User: My target is a bacterial purine nucleoside phosphorylase, or possibly one domain of it. Where does my 72-residue minibinder sit on it?

Target sequence: MILVSACLLGVNCKYNGKNNKNQKIIDYLKDKRFIMVCPEQLGGLTTPRVACEIISGCGQDVLENKSKVLNKNGEDVTENFIKGAYETLKIAQDFNCKEAILKEKSPSCGVRQIYDGTFSGNLKDGCGVTAFILKSKGINLKNENDF

Starting binder: DEALELFKREMEQYFRIQRELYGERDFSEEERRELRRMFRKFAKRYYRNFADNYGDEYDFDLDEFLDYLYNQ

Predicted starting complex, target first:
Amino acid sequence: MILVSACLLGVNCKYNGKNNKNQKIIDYLKDKRFIMVCPEQLGGLTTPRVACEIISGCGQDVLENKSKVLNKNGEDVTENFIKGAYETLKIAQDFNCKEAILKEKSPSCGVRQIYDGTFSGNLKDGCGVTAFILKSKGINLKNENDF
Amino acid sequence: DEALELFKREMEQYFRIQRELYGERDFSEEERRELRRMFRKFAKRYYRNFADNYGDEYDFDLDEFLDYLYNQ
């Protein structure tokens, strides 16, 4: 069973109400069982919503209470991101997911890079809140650039 | 309520796309039941988190809504 960021399969769950449909990932999944999630929606954030970034550090720092997730209006959505990460892990465990395909750059799902918290389009090395929890439990992570 | 209607639209979209992506496969009745169980489990977690964040209680029967989606 493969856990997949829902926007990569055509669900309109991005912060702006659009998707990141990726035909290469869809083709890869043709002979596989998968489940789609949006950790931000599972954490109780609406679609559309104000864009969010991890303010400092990475997803691990958020889970350790060393950083926060703010939206572009300065509102604190840290609890929503943490809740979404744990709910995603529960689903991954319930369905024995050994692999996840996650949307890169997302403060929730970024595997190798995330935005740096300045809301300026700048990237840094690090993973999102959900990506870190899944990785810490031994789930193999890929992003859309691995296809 | 606008929030509940948003939740319903989001859940319909997940259902439609799952059906589209899996619907081209030749599934047994048992495989179809398992896929339905997977989606229901996901939808229940989604709804619980939605309800927690929007203050509680909607007079909304999630199981009836999911049955409607599956009977389309």
């Amino acid at each position: 069973m493969i856990l997949v960021s829902a926007c990569l399969l055509g669900v309109n769950c991005k912060y702006n109400g659009k998707n990141n449909k990726n035909q290469k990932i869809i083709d890869y999944l043709k002979d596989k069982r998968f489940i789609m999630v949006c950790p931000e929606q599972l954490g109780g954030l609406t679609t559309p919503r104000v864009a969010c970034e991890i303010i400092s550090g990475c997803g691990q720092d958020v889970l350790e209470n060393k950083s926060k997730v703010l939206n572009k209006n300065g509102e604190d959505v840290t609890e929503n991101f943490i809740k979404g990460a744990y709910e995603t892990l529960k689903i991954a465990q319930d369905f024995n997911c050994k692999e996840a395909i996650l949307k890169e750059k997302s403060p929730s799902c970024g595997v190798r890079q995330i935005y740096d918290g300045t809301f300026s389009g700048n990237l840094k090395d690090g993973c999102g809140v959900t990506a870190f929890i899944l990785k810490s439990k031994g789930i193999n992570l890929k992003n859309e650039n691995d296809f | 309520d606008e929030a509940l209607e948003l939740f319903k639209r989001e859940m319909e979209q997940y259902f439609r796309i799952q059906r589209e992506l899996y619907g081209e496969r030749d599934f047994s009745e048992e495989e179809r039941r398992e896929l339905r169980r997977m989606f229901r489990k996901f939808a229940k977690r989604y709804y619980r988190n939605f309800a927690d964040n929007y203050g509680d209680e909607y007079d909304f029967d999630l199981d009836e809504f999911l049955d409607y989606l599956y009977n389309q």

Reply: The binder's first helix lies along the target's Val11, Met36 and Gln41. Its second covers the target's Leu42, Ile91 and Phe95, beside the charged Lys83, Glu87 and Asp94. All structures and binding effects here come from computation rather than measurement.

User: What happens with glycine in place of the binder's Glu24?

Reply: The mutation is predicted to be tolerated, without a gain. Neither residue makes lasting contact with the target from this loop position. The starting binder remains the best design so far.

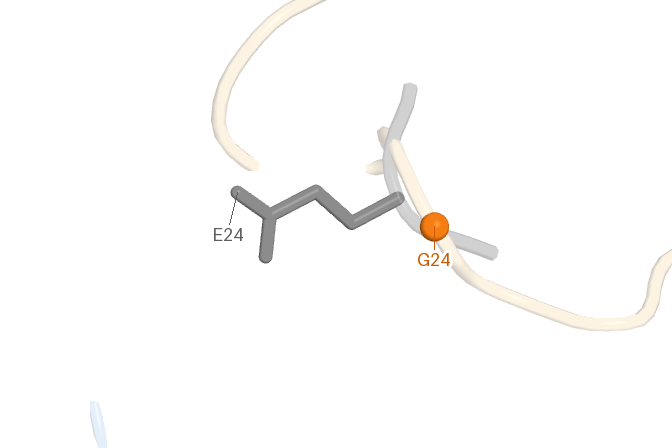
Glycine (orange) in place of Glu24 (gray), with no target residue, otherwise blue, near enough to draw. The close-ups each come from a single predicted structure, whose polar contacts are dashed; some don't hold up in repeat predictions, and the text doesn't count them.

User: And methionine in place of Arg25?

Reply: It comes out level in the prediction and is not kept. This loop arginine hydrogen-bonds to the target's backbone at Leu29, Lys30 and Lys32. Methionine retains only the packing against Lys30, so those bonds seem dispensable here.

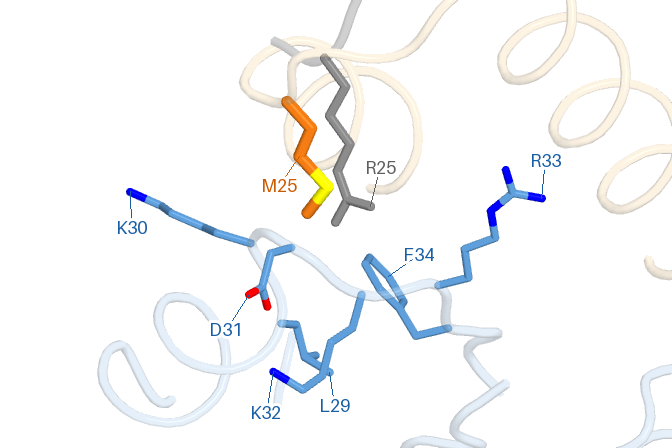
Methionine in place of Arg25, beside target residues Leu29 through Phe34.

User: What about asparagine in place of Ile17, with tyrosine in place of Asn49?

Reply: That is a large predicted loss. Ile17 rested against the target's Gly10, Val11 and Met36, while Asn49 hydrogen-bonded to the backbone of the target's Leu42. The variant cannot be placed reliably, so its new contacts are unknown and neither mutation can be singled out.

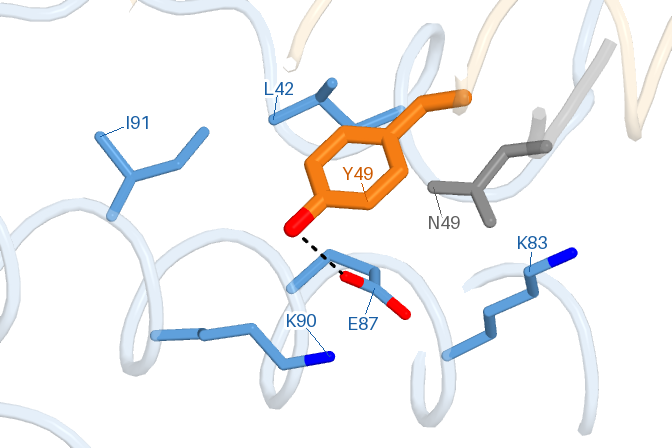
Tyrosine in place of Asn49, near the target's Leu42, Lys83 and Glu87.

User: Aspartate in place of Glu10, plus valine in place of Phe42?

Reply: This pair is predicted to be advantageous and becomes the best design so far. Aspartate keeps the hydrogen bond to the target's Gln41. Valine still touches the target's Ile91 but no longer its Val37, and the binder's Tyr46 gains a backbone hydrogen bond to the target's Cys38. Smaller side chains may let the helices settle better, though neither mutation is tested alone.

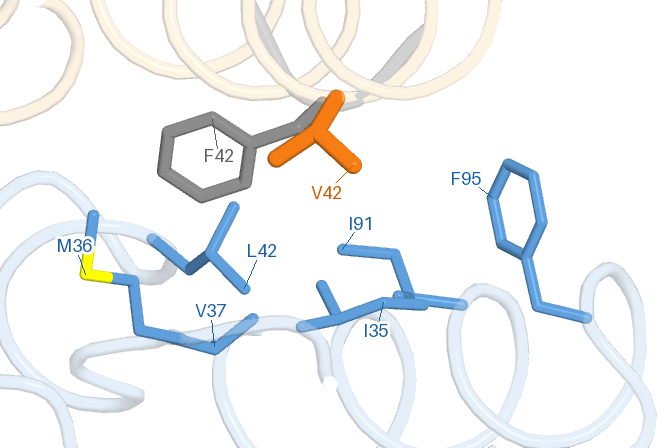
Valine in place of Phe42, near the target's Ile35, Val37 and Ile91.

User: Building on that, valine in place of Ile17 and histidine in place of Glu34?

Reply: Both together are predicted to be tolerated, but are not adopted. Valine covers the same target patch as isoleucine, plus Leu9. Histidine gives up a salt bridge to the target's Arg33, which suggests that bridge is not essential.

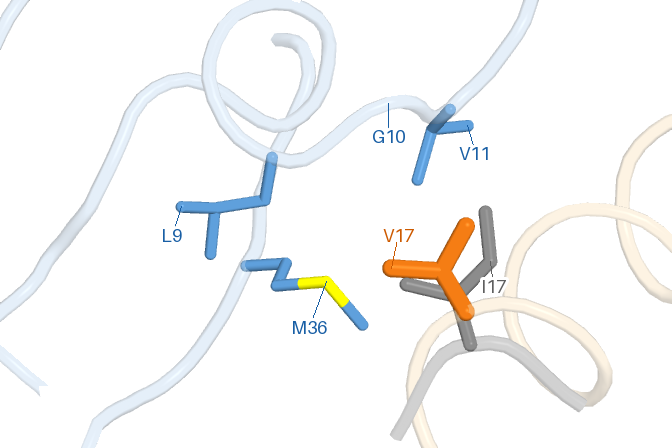
Valine in place of Ile17, with the target's Leu9, Gly10, Val11 and Met36.

User: How do isoleucine in place of Gln18 and glutamine in place of Arg45 fare?

Reply: They come out behind in the prediction. Isoleucine adds packing against the target's Met36, but glutamine trades salt bridges with the target's Glu87 and Asp94 for a hydrogen bond to Glu87. Losing the positive charge may outweigh the added packing.

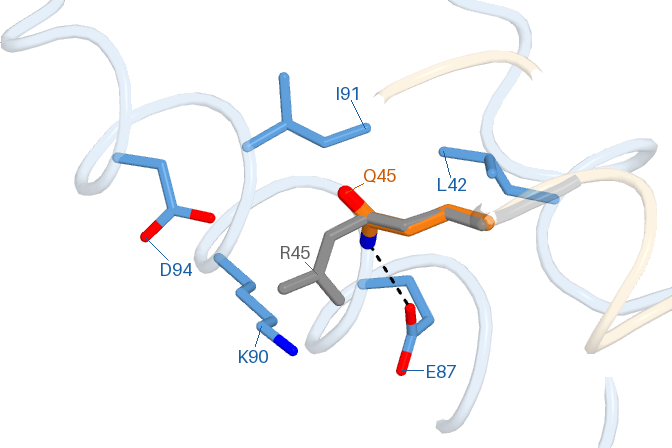
Glutamine in place of Arg45, near the target's Glu87, Ile91 and Asp94.

User: Glutamine in place of both Glu34 and Tyr54?

Reply: The variant is predicted to be severely damaging. Gln34 leaves the target's Arg33 for its Phe95, and Gln54 loses tyrosine's contact with the target's Thr46. Binder residues Arg45 and Tyr46 also lose polar contacts, so the second helix may sit differently.

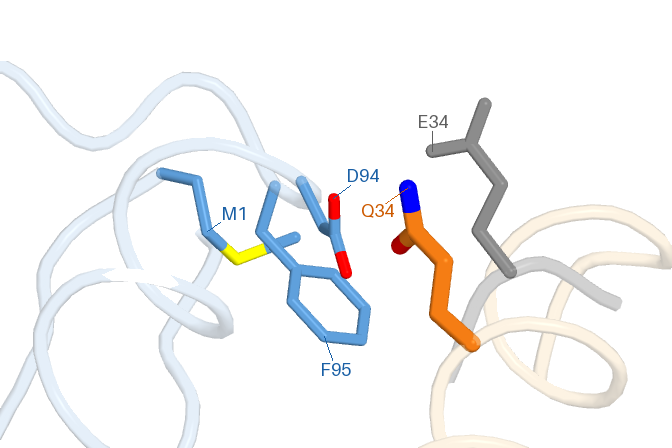
Glutamine in place of Glu34, with the old binder overlaid on the new pose, near the target's Met1, Asp94 and Phe95.

User: What does histidine in place of Tyr14 do?

Reply: It brings a predicted gain and joins Asp10 and Val42 in the best design so far. Histidine keeps the packing against the target's Val11 and the hydrogen bond to its Gln41, while giving up its Ala6 and Met36. The binder's Leu6 now meets the target's Thr46, and Asp10 bonds to the target's Thr47 backbone. The smaller ring may let this end of the first helix approach more closely.

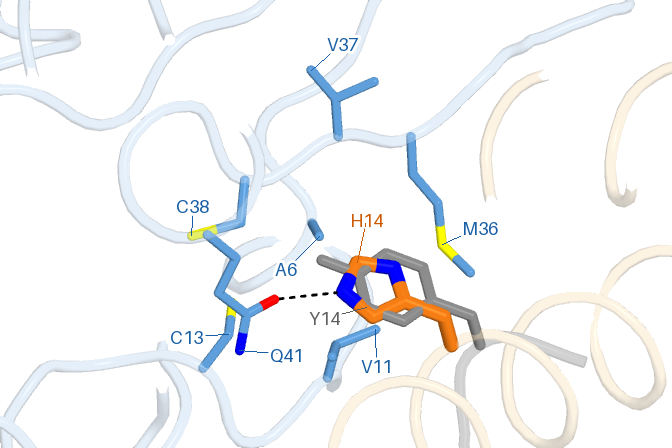
Histidine in place of Tyr14, among the target's Ala6, Val11, Met36 and Gln41.

User: Aspartate in place of Glu31, with asparagine in place of Arg45?

Reply: The result is a predicted loss. Aspartate preserves the salt bridge to the target's Arg33. Asparagine hydrogen-bonds to the target's Glu87 but lacks arginine's salt bridges and its packing against the target's Lys90 and Ile91, making position 45 the likelier cause.

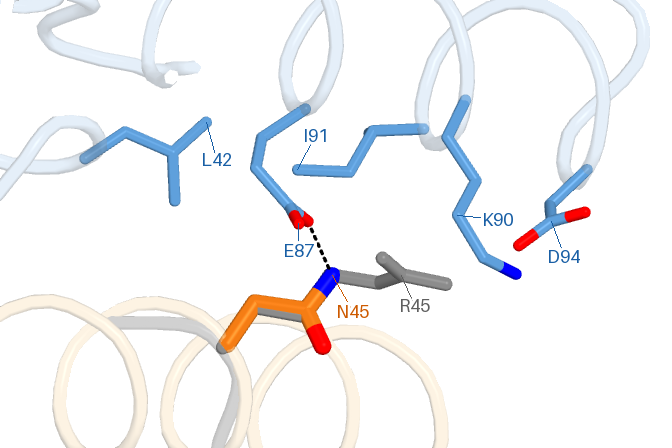
Asparagine in place of Arg45, near the target's Glu87, Lys90, Ile91 and Asp94.

User: Asparagine in place of Gln13 and isoleucine in place of Tyr54?

Reply: The prediction is about unchanged, so neither carries forward. Asparagine still hydrogen-bonds to the target's Asn12, now at the backbone, and also touches its Val11. Isoleucine loses the hydrogen bond to the target's Thr46, a loss that is apparently minor or offset.

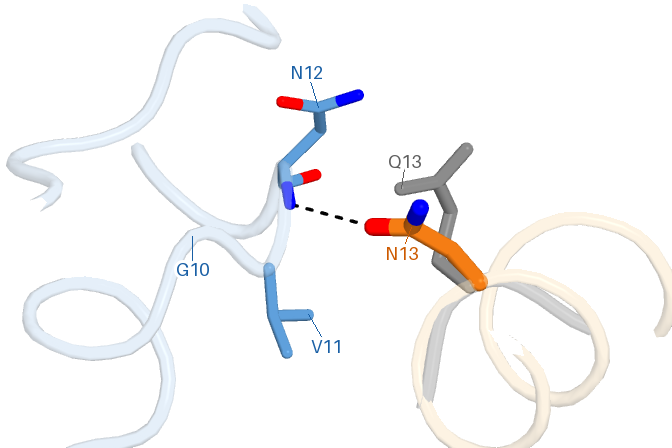
Asparagine in place of Gln13, beside the target's Gly10, Val11 and Asn12.

User: What about phenylalanine in place of Asn49?

Reply: This is predicted to be damaging. Asparagine hydrogen-bonds to the target's Leu42 backbone and Glu87. The ring lies against the target's Gly43, Gly44 and Lys83 but can form neither bond, suggesting that packing cannot replace a polar fit here.

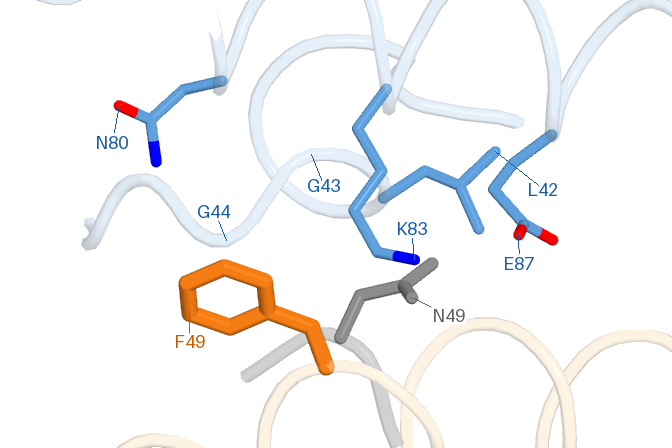
Phenylalanine in place of Asn49, near the target's Leu42, Gly43, Gly44 and Lys83.

User: Phenylalanine in place of Asp10, together with arginine in place of Asn49?

Reply: That variant comes out far behind in the prediction. Phenylalanine touches the target's Gln41 but forfeits the hydrogen bonds to it and to Thr47. Arginine loses asparagine's bonds and puts positive charge beside the target's Lys83. The binder's His14 also loses its hydrogen bond, so both helices probably suffer.

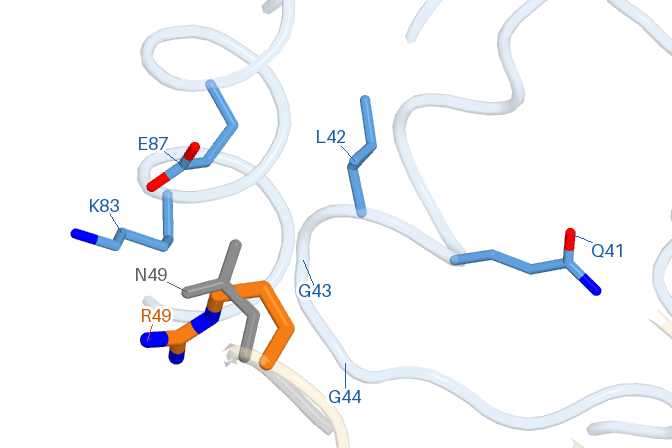
Arginine in place of Asn49, near the target's Leu42, Lys83 and Glu87.

User: Leucine in place of Phe27 and tryptophan in place of Tyr54?

Reply: They are predicted to be tolerated, leaving the best design so far unchanged. Loop position 27 has no lasting target contact either way. Tryptophan only grazes the target's Gly44 and Thr46, again suggesting that tyrosine's hydrogen bond is optional.

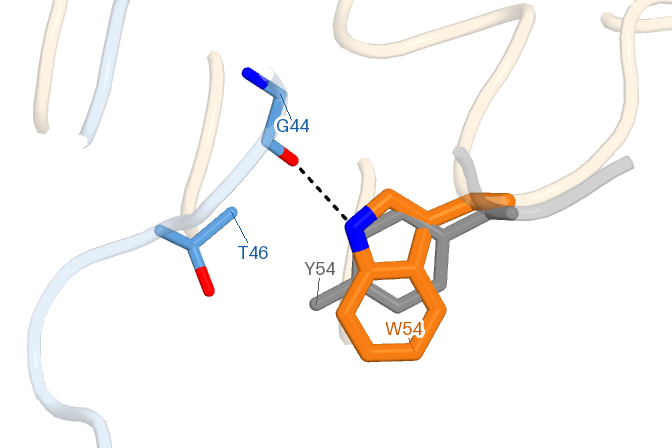
Tryptophan in place of Tyr54, beside the target's Gly44 and Thr46.

User: How about glutamate in place of Met38?

Reply: It gives neither a predicted gain nor a loss, and is set aside. Methionine lies against the target's Met1, Ile35 and Phe95. Glutamate keeps the Phe95 contact and forms a salt bridge with the target's Arg33, which may compensate for any lost packing.

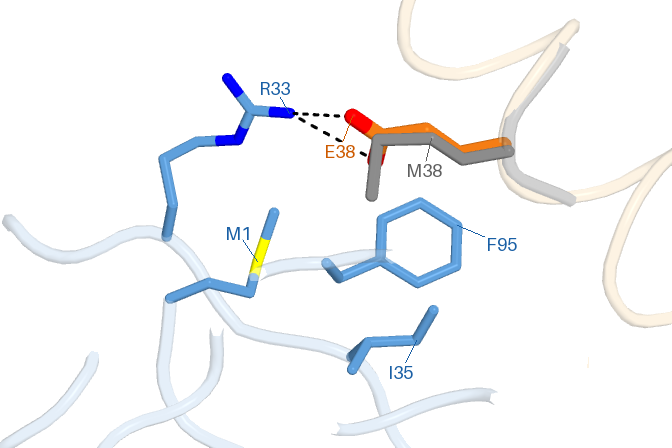
Glutamate in place of Met38, with the target's Met1, Arg33, Ile35 and Phe95.

User: Glutamate in place of Leu6, plus isoleucine in place of Phe7?

Reply: The predicted loss is large. Leucine packed against the target's Thr46, which glutamate merely brushes, and isoleucine loses phenylalanine's faint contact there. The binder's Asp10, Arg48 and Asn49 also lose polar contacts. These first-helix residues may help position the whole binder, but their effects cannot be separated.

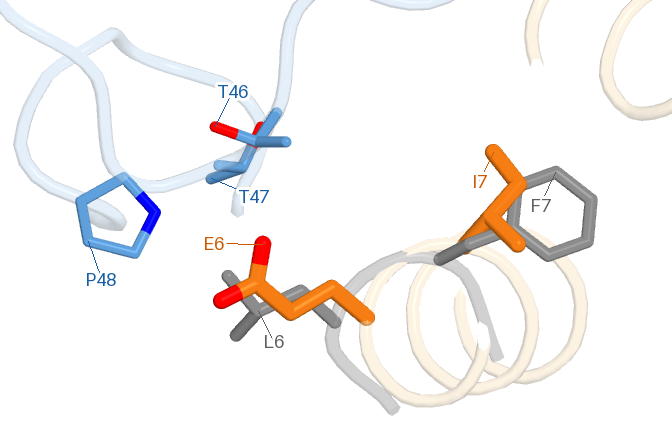
Glutamate in place of Leu6 and isoleucine in place of Phe7, near the target's Thr46, Thr47 and Pro48.

User: Valine in place of His14, with histidine in place of Phe50?

Reply: The pair is predicted to be damaging. Valine still touches the target's Val11 but cannot hydrogen-bond to its Gln41, while His50 loses phenylalanine's packing against the target's Thr46. Either could account for the decline.

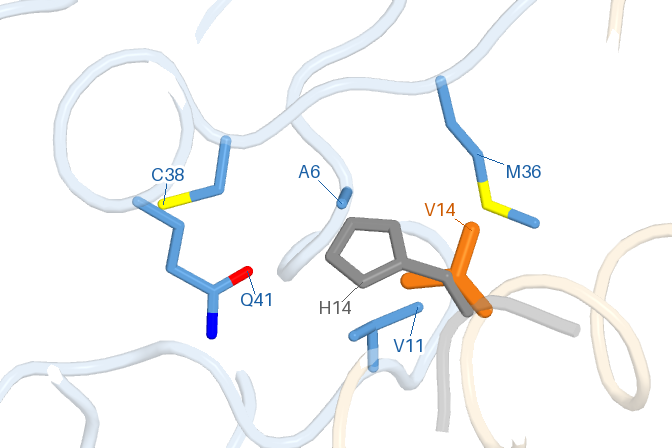
Valine in place of His14, near the target's Val11, Met36 and Gln41.

User: Serine in place of Arg25 and phenylalanine in place of Met38?

Reply: This variant comes out behind in the prediction. Serine loses the backbone hydrogen bonds and, unlike the earlier methionine, hardly reaches the target's Lys30. Phenylalanine contacts the target's Phe95 but misses its Met1 and Ile35. Reduced packing at both sites may add up.

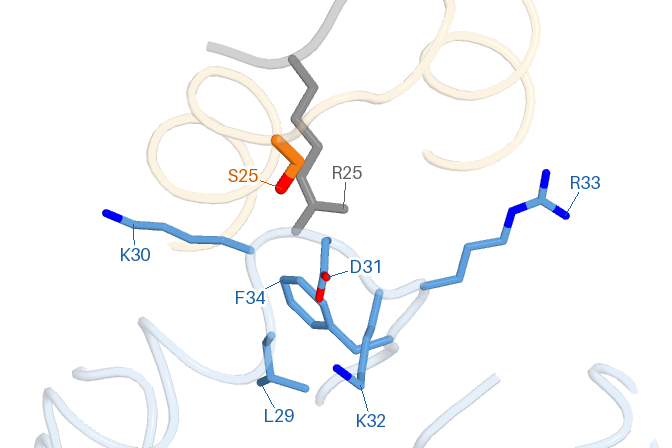
Serine in place of Arg25, beside target residues Leu29 through Phe34.

User: Serine in place of Asp10, with leucine in place of Tyr46?

Reply: The combination is predicted to be tolerated, though it is not kept. Serine preserves the hydrogen bond to the target's Gln41, and leucine still rests on the target's Gln41 and Leu42. The bonds to the target's backbone at Thr47 and Cys38 disappear, apparently at little net cost.

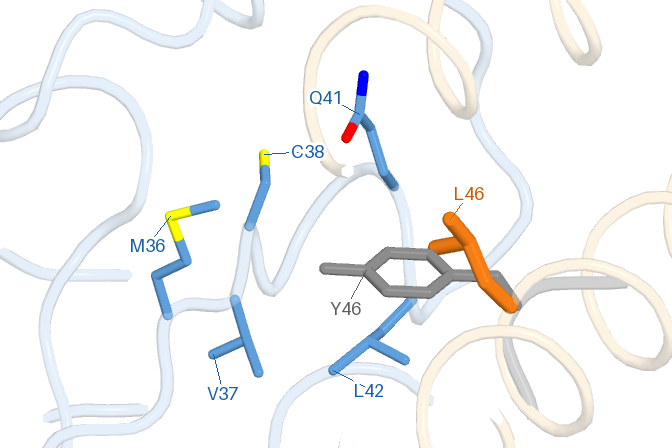
Leucine in place of Tyr46, near the target's Cys38, Gln41 and Leu42.

User: And serine in place of Met38?

Reply: It comes out about even in the prediction, so methionine stays. Serine touches the target's Phe95 but not its Met1 or Ile35. With no new salt bridge to compensate, that packing seems dispensable on its own.

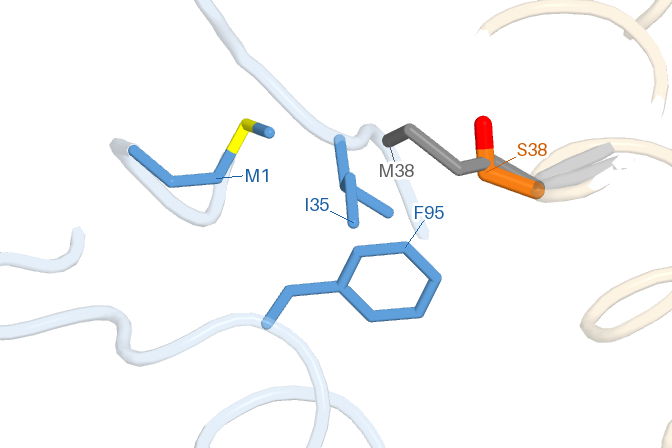
Serine in place of Met38, with the target's Met1, Ile35 and Phe95.

User: Which design is best overall?

Reply: It has aspartate in place of Glu10, histidine in place of Tyr14 and valine in place of Phe42, and comes out far ahead of the start in the prediction, with a confidently modelled interface.

Final binder: DEALELFKRDMEQHFRIQRELYGERDFSEEERRELRRMFRKVAKRYYRNFADNYGDEYDFDLDEFLDYLYNQ

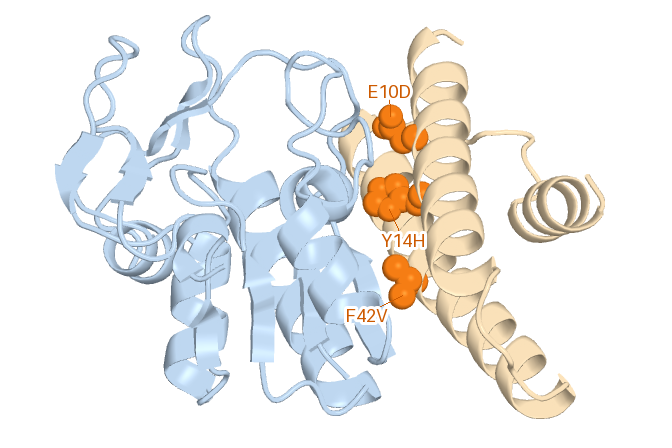
The final complex, with the target pale blue, the binder pale orange and the mutated side chains as orange spheres.

User: What does this target want from a binder?

Reply: The predictions favor compact hydrogen-bonding side chains at binder positions 10 and 14, facing the target's Gln41. They favor asparagine at 49, bonding to the target's Leu42 backbone and Glu87, and a long, positive residue at 45, bridging the target's Glu87 and Asp94. Hydrophobic packing comes from the binder's Leu6, Ile17, Leu21, Val42, Tyr46 and Phe50, while position 38 accepts quite different side chains.

They argue against bulky residues at 49, shorter neutral ones at 45, phenylalanine at 10, and polar replacements at 6 and 50. Of these warnings, only phenylalanine at 49 rests on a lone mutation; the others are inferred from pairs.